# Mutating a minibinder against a DUF1963 protein

The target is the DUF1963 domain-containing protein from Alteromonas sediminis.

Target sequence: MVWAMPSPGLPFLPKATVNKECYAMTMFTRPDFLEEKSKKVSIWASTVPQSEIPDDYFAESYGEDDDYSEFCKDFNMGWYDHDFAEIADEYGENNLEKLSLASFGESFAEEACKQCGDAIIDVFFLLYDIKYDPSRSGVKESKYFRFIGVFNYEV

Starting binder: RRRYRSEREYREVYARIARAAQRLAGADVLDAIIEPDGFLYVVYARLRYPDGTVEAKVMRVPNPFPPGR

Folding the sequences together gives this model.
Amino acid sequence: MVWAMPSPGLPFLPKATVNKECYAMTMFTRPDFLEEKSKKVSIWASTVPQSEIPDDYFAESYGEDDDYSEFCKDFNMGWYDHDFAEIADEYGENNLEKLSLASFGESFAEEACKQCGDAIIDVFFLLYDIKYDPSRSGVKESKYFRFIGVFNYEV
Amino acid sequence: RRRYRSEREYREVYARIARAAQRLAGADVLDAIIEPDGFLYVVYARLRYPDGTVEAKVMRVPNPFPPGR
């Protein structure tokens, strides 16, 4: 017994419920970790030499979604406000000095430095008033950076 | 020859720094020099705080602009 199966007009695509799911998906696909005026700072430490980090790593994608950089994609962040971003890099001689040169670094540099252990860090990336949560994003380390924690800052 | 696109990007970085200074510290940016450096900008700014003191700061911020053109 032979059953002739697929005919050319048979494919079926499930119809998506649009209005409410679209609305809910938009809310879930744009998570932020913003906690305005929280005095928290989220810090990432590079895992590679600074020269291996692309010059456009933090560039926003014009014509697509201006919230999305390669950093955002790597850390599963829908958006962050560039107003609150800072970099601590080669101008310090060591991890502690690099972190201390950040705008409010005196309040968190020692604590953040402890999270680096013996590693020598070329670049720190800081987001003020952001409480990044890798249990929600699923990412603690990516191609060029590792999340080292959330700290308190003082003005 | 167009310095317009560079000047627009410069003004955008300045505006971001000014908003951040105000929201994080209540400070006004009095002036700033902004220099691109790979994936970041180096910002040399003078800030005036709510108590009237003025401080010079060097800040490093991510470069949000695509390379080239």

All structures and binding changes here are computed predictions, not lab measurements.

1. Would passing over Leu24His mean missing a better binder? No, predicted binding declines. In the binder's helix, Leu24 rests against the target's Phe84, Phe104 and Tyr128. Histidine adds a hydrogen bond to the backbone of target Asp83 but loses Tyr128, and binder Arg16 and Arg23 lose salt bridges. This aromatic patch probably prefers a nonpolar partner. The starting binder remains our template, the design that further mutations build on.

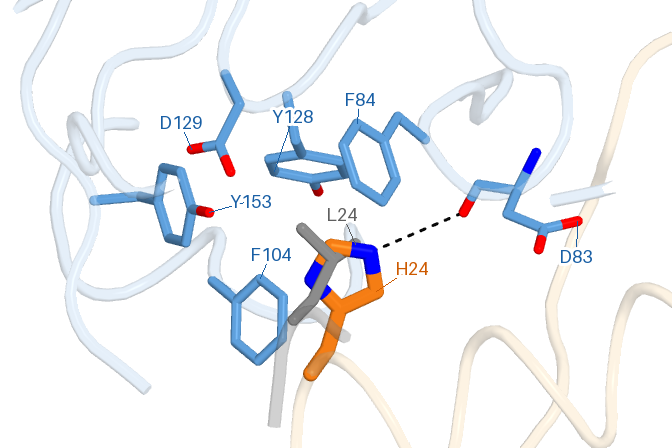
Leu24His near target Asp83, Phe84, Phe104 and Tyr128, with the old side chain gray, the new one orange and target residues blue. The close-ups each come from a single predicted structure, whose polar contacts are dashed; the discussion ignores those that don't recur across predictions.

2. Is the binder worse than the template after Met59Lys + Arg60Trp? Yes, it is predicted to bind far worse. Binder Met59 only grazes the target, but Arg60 pairs its backbone with target Ile87, leans on Tyr91 and forms a salt bridge with Asp89. Losing that charge may matter, though the mutant cannot be placed reliably and neither mutation can be singled out.

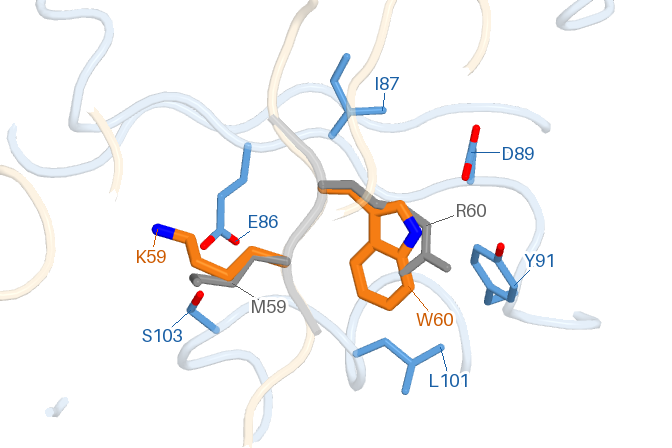
Met59Lys + Arg60Trp near target Glu86, Ile87, Asp89 and Tyr91.

3. Does Leu40Ile + Pro62Arg improve on the template? No, predicted binding falls sharply. Binder Leu40 touches target Ile87, while Pro62 nestles among the target's Phe58, Ala85, Ile87 and Phe125. A long, charged arginine plausibly suits that greasy hollow poorly, but there is no dependable model of this double mutant's complex to check.

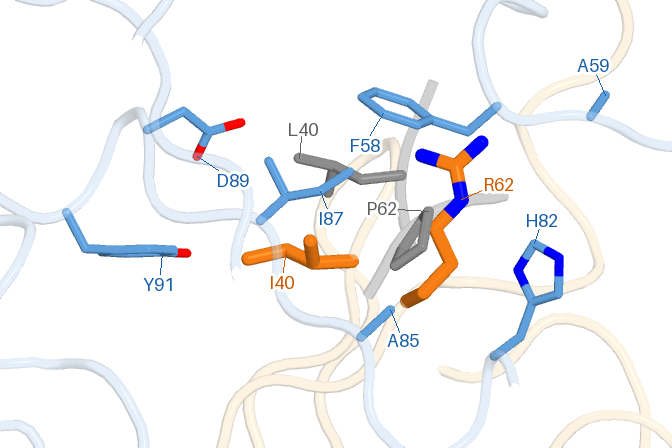
Leu40Ile + Pro62Arg beside target Phe58, Ala85 and Ile87.

4. What should we expect from Gly38Lys? Expect roughly unchanged binding. The binder's loop glycine just brushes target Asp55, and lysine only skims Gln50, Asp55 and Glu90. The new charge forms no steady salt bridge with these acids, and the template stays.

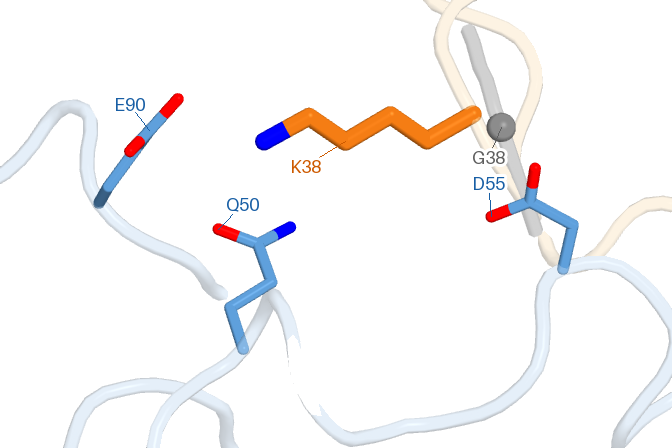
Gly38Lys with target Gln50, Asp55 and Glu90.

5. Does Arg23Tyr tend to improve or spoil binding? It is predicted to spoil it. From the binder's helix, Arg23 lies against target Phe84 and forms a salt bridge with Glu36. Tyrosine keeps the Phe84 contact, and binder Ala20 gains one, but that apparently cannot replace the charge pair.

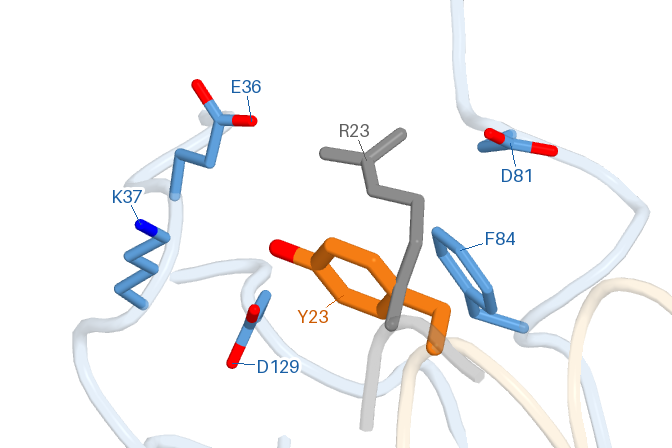
Arg23Tyr near target Glu36, Asp81 and Phe84.

6. If we skipped Pro66Tyr, would we miss a better binder? No, computed binding is weaker. This binder loop proline lightly touches target Ala59 and Glu60, and tyrosine does no more with Asp56 and Ala59. Such faint contacts don't explain the decline, though proline's stiffness may help shape the loop.

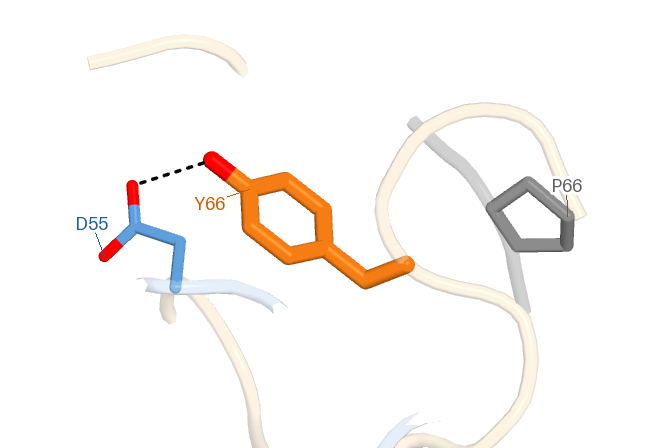
Pro66Tyr near target Asp55, with the old binder laid onto the new pose.

7. Does Phe39Leu leave the binder worse than the template? No, it is predicted to bind better. In a binder loop, Phe39 spreads across the target's Gln50, Ile53, Asp55, Phe58, Ile87 and Val123. Leucine keeps only Ile53, Asp55 and Phe58, so the gain doesn't come from wider contact. Perhaps a smaller hydrophobic side chain fits more comfortably. This design becomes the template.

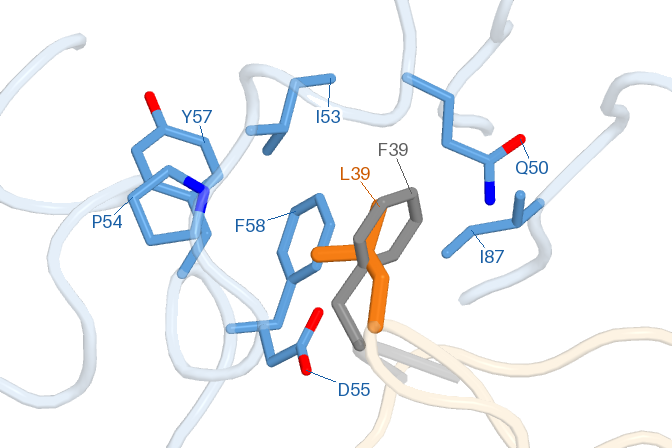
Phe39Leu among target Gln50, Ile53, Asp55, Phe58 and Ile87.

8. What would Ala20Gly + Leu40Tyr do? Expect stronger binding. On a binder strand, Tyr40 preserves leucine's contact with target Ile87 and also reaches Asp89, making a hydrogen bond that leucine's side chain cannot. In the helix, Gly20 largely gives up alanine's contact with target Asp83, while binder Arg16 gains packing and a hydrogen bond with target His82. Either mutation could be responsible, and both join the template.

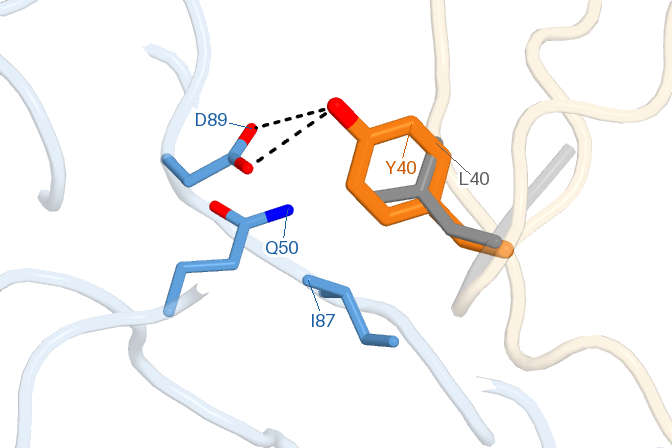
Leu40Tyr with target Gln50, Ile87 and Asp89.

9. Does Ala25Ile + Val61His help or hurt binding? It is predicted to hurt. Binder Ile25 meets target Phe104 and Val155 as alanine did, but its neighbor Leu24 loses Phe104, which suggests crowding. Binder position 61 trades marginal contact with target Ala85 and Ile87 for packing against His82. The two effects can't be separated, and neither mutation is kept.

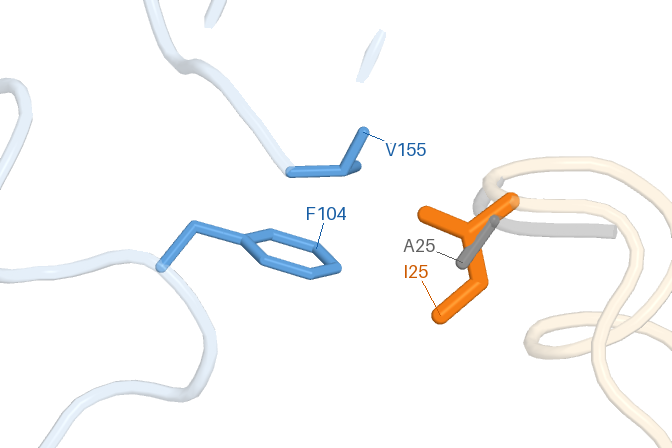
Ala25Ile beside target Phe104 and Val155.

10. Would leaving Arg23Tyr out of the current template mean missing a better binder? No, predicted binding drops again. Binder Arg23 now forms salt bridges with target Glu36, Asp81 and Asp83. Tyrosine forfeits them, while keeping Phe84 and adding packing and a backbone hydrogen bond with target Lys37. Binder Pro62 also picks up target His82. Even so, this acidic cluster seems to want a positive charge.

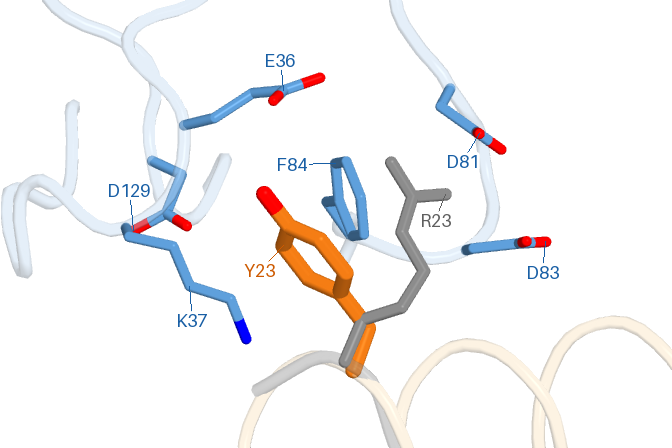
Arg23Tyr among target Glu36, Lys37, Asp81, Asp83 and Phe84.

11. Is the Pro64Thr design a worse binder than the template? No, its modelled binding is better. Either residue in this binder loop makes a backbone-to-backbone hydrogen bond with target Glu60. Threonine shifts the packing from Glu60 to His82, and binder Arg16 loses its salt bridge to Glu60. The new packing or a freer backbone may outweigh that loss. Thr64 enters the template.

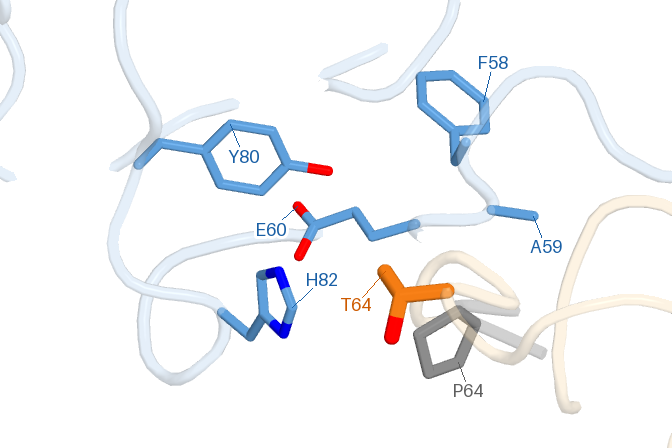
Pro64Thr near target Ala59, Glu60 and His82.

12. Does binding improve with Ala45Arg + Met59Gln? No, it is predicted to fall steeply. On the binder's strands, Ala45 has no lasting target contact and Met59 only grazes target Glu86 and Ser103. Arg45 adds a salt bridge to Glu86 and a hydrogen bond to Ser103, while Gln59 lies against Glu86 and bonds to the backbone of target Leu101. Binder Arg69 also reaches target Tyr62. These attractive-looking contacts don't explain the result, and the template stays.

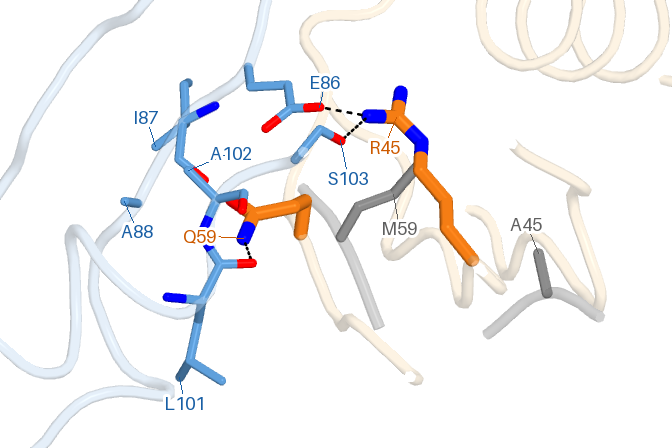
Ala45Arg + Met59Gln near target Glu86, Leu101 and Ser103.

13. What should we expect if Ala15Gly + Met59Gln is applied? Expect about the same binding, so neither is adopted. Binder helix position 15 makes no steady target contact either way. Gln59, like methionine, skims target Glu86 and Ser103, and binder Lys57 gains a hydrogen bond to Ser103. Glutamine looks tolerable here, which casts suspicion on Arg45, or its pairing with Gln59, in the previous design.

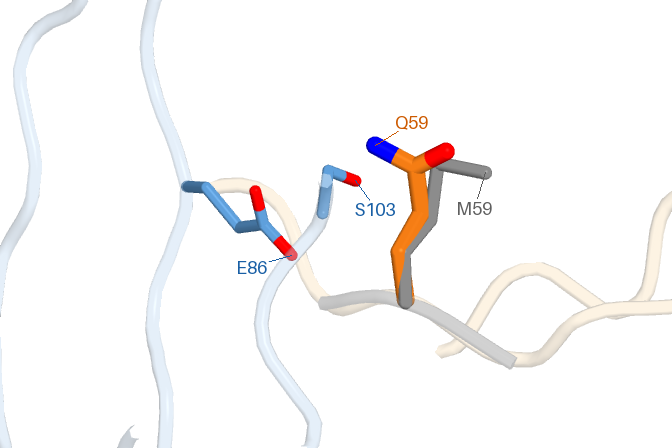
Met59Gln with target Glu86 and Ser103.

14. Does Ile33Glu tend to strengthen or weaken binding? It is predicted to do neither. This binder strand position has no stable target contact before or after, which may be why it accepts a charge. Binder Ala25 loses touch with target Val155 at little apparent cost. The template is unchanged.

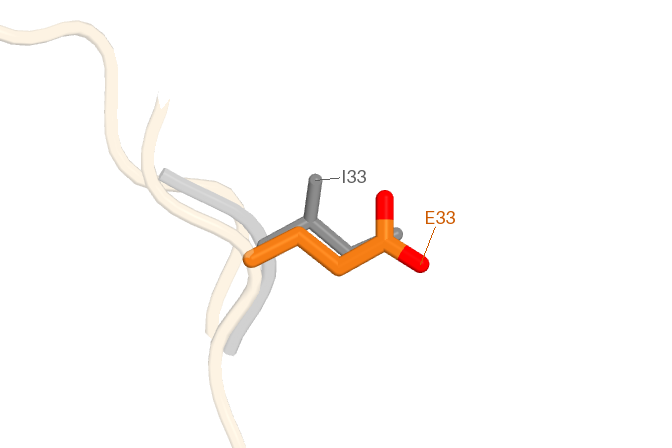
Ile33Glu, with no target residue close enough to be drawn.

15. Would dropping Pro62Leu + Pro67Ser cost us a better binder? No, predicted binding is far weaker. Binder Leu62 keeps proline's target partners, Phe58, Ala85, Ile87 and Phe125, and adds Tyr80, while binder Leu39 gains target Gln50. Ser67 mostly lets go of target Asp56, where Pro67 rested. Lost proline rigidity may outweigh the extra packing, but we can't tell at which position.

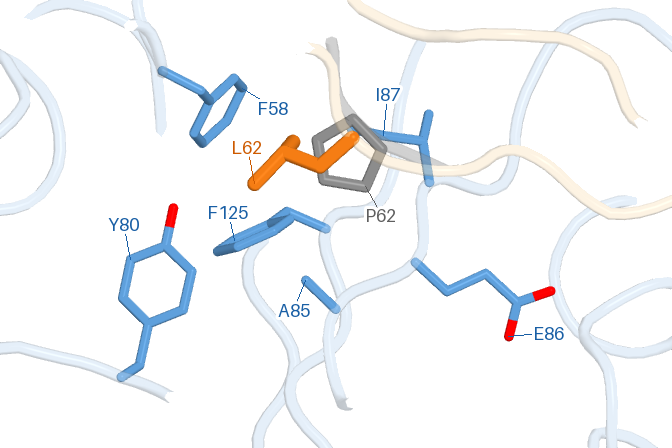
Pro62Leu among target Phe58, Tyr80, Ala85, Ile87 and Phe125.

16. Is the binder worse after Tyr40Leu + Met59Gln? No, it is predicted to bind about as well, and the template stands. Back at binder position 40, leucine holds target Ile87 but loses the packing and hydrogen bond with Asp89. Binder Gln59 settles against target Glu86, and binder Lys57 again bonds to target Ser103. Either these gains compensate, or tyrosine's hydrogen bond matters little.

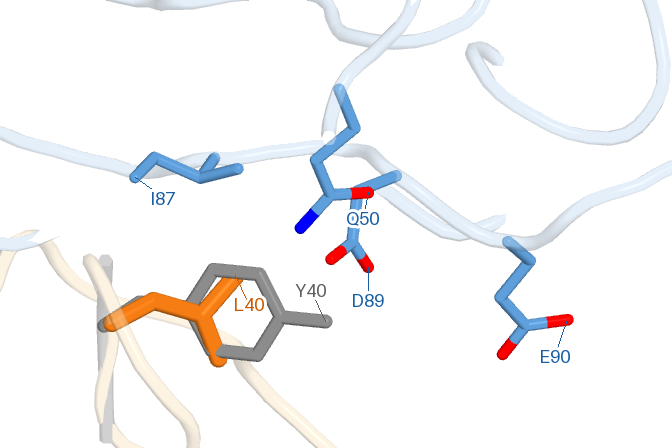
Tyr40Leu near target Gln50, Ile87, Asp89 and Glu90.

17. Compared with the template, does Arg23Ser + Leu24Val bind better? No, computed binding declines. Binder Ser23 still touches target Phe84 but loses the salt bridges to Glu36, Asp81 and Asp83. Binder Val24 retains target Phe84, Phe104 and Tyr128 and adds Tyr153. Lost charge would fit the Arg23Tyr results, though valine may contribute too.

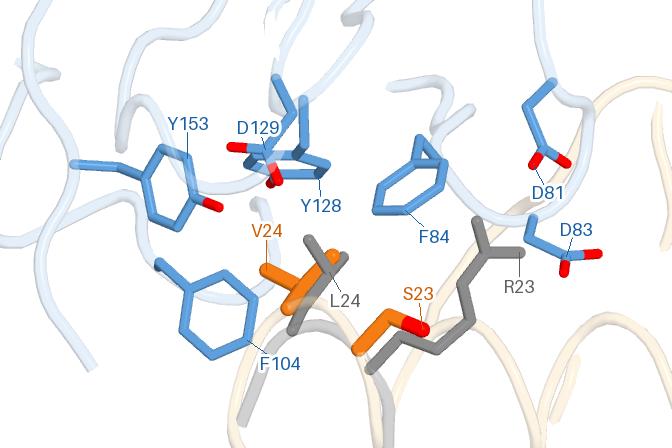
Arg23Ser + Leu24Val near target Asp81, Asp83, Phe84, Phe104 and Tyr128.

The best binder overall is design 11, which carries Ala20Gly + Phe39Leu + Leu40Tyr + Pro64Thr. It is predicted to bind far better than the start, and its interface is modelled with confidence.

Final binder: RRRYRSEREYREVYARIARGAQRLAGADVLDAIIEPDGLYYVVYARLRYPDGTVEAKVMRVPNTFPPGR

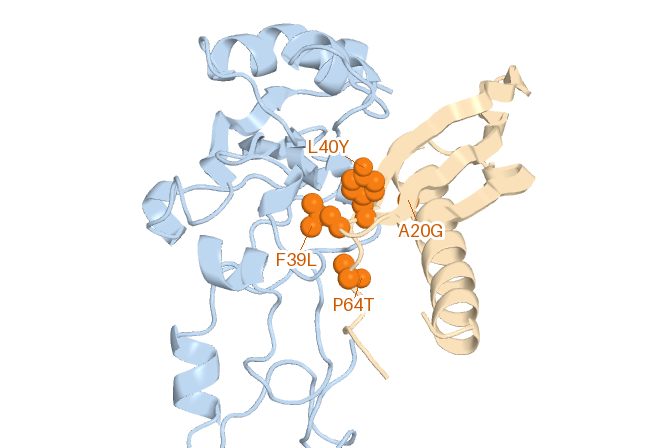
The whole final complex, with the target pale blue, the binder pale orange and side chains that differ from the start as orange spheres.

So what does this target want? Along the binder's helix, the predictions favor positive charge next to hydrophobic packing. Arg23 faces the target's Glu36, Asp81 and Asp83, with binder Arg19 also pairing with Asp83. Leu24 covers the target's Phe84, Phe104 and Tyr128, with a small Ala25 beside it.

On the binder's strands and loops, they favor keeping Arg60 against target Ile87 and Asp89, and Pro62 in the hydrophobic hollow by target Phe58 and Phe125, although neither is mutated alone. Leucine is preferred to phenylalanine at binder position 39, and threonine to proline at 64. Position 40 can meet target Ile87 with tyrosine or leucine.

The predictions argue against removing the charge at binder position 23, putting histidine at 24 or replacing Pro66 with tyrosine. The largest predicted losses come with paired mutations that replace Arg60 or Pro62 or introduce Arg45, in some cases despite added contacts.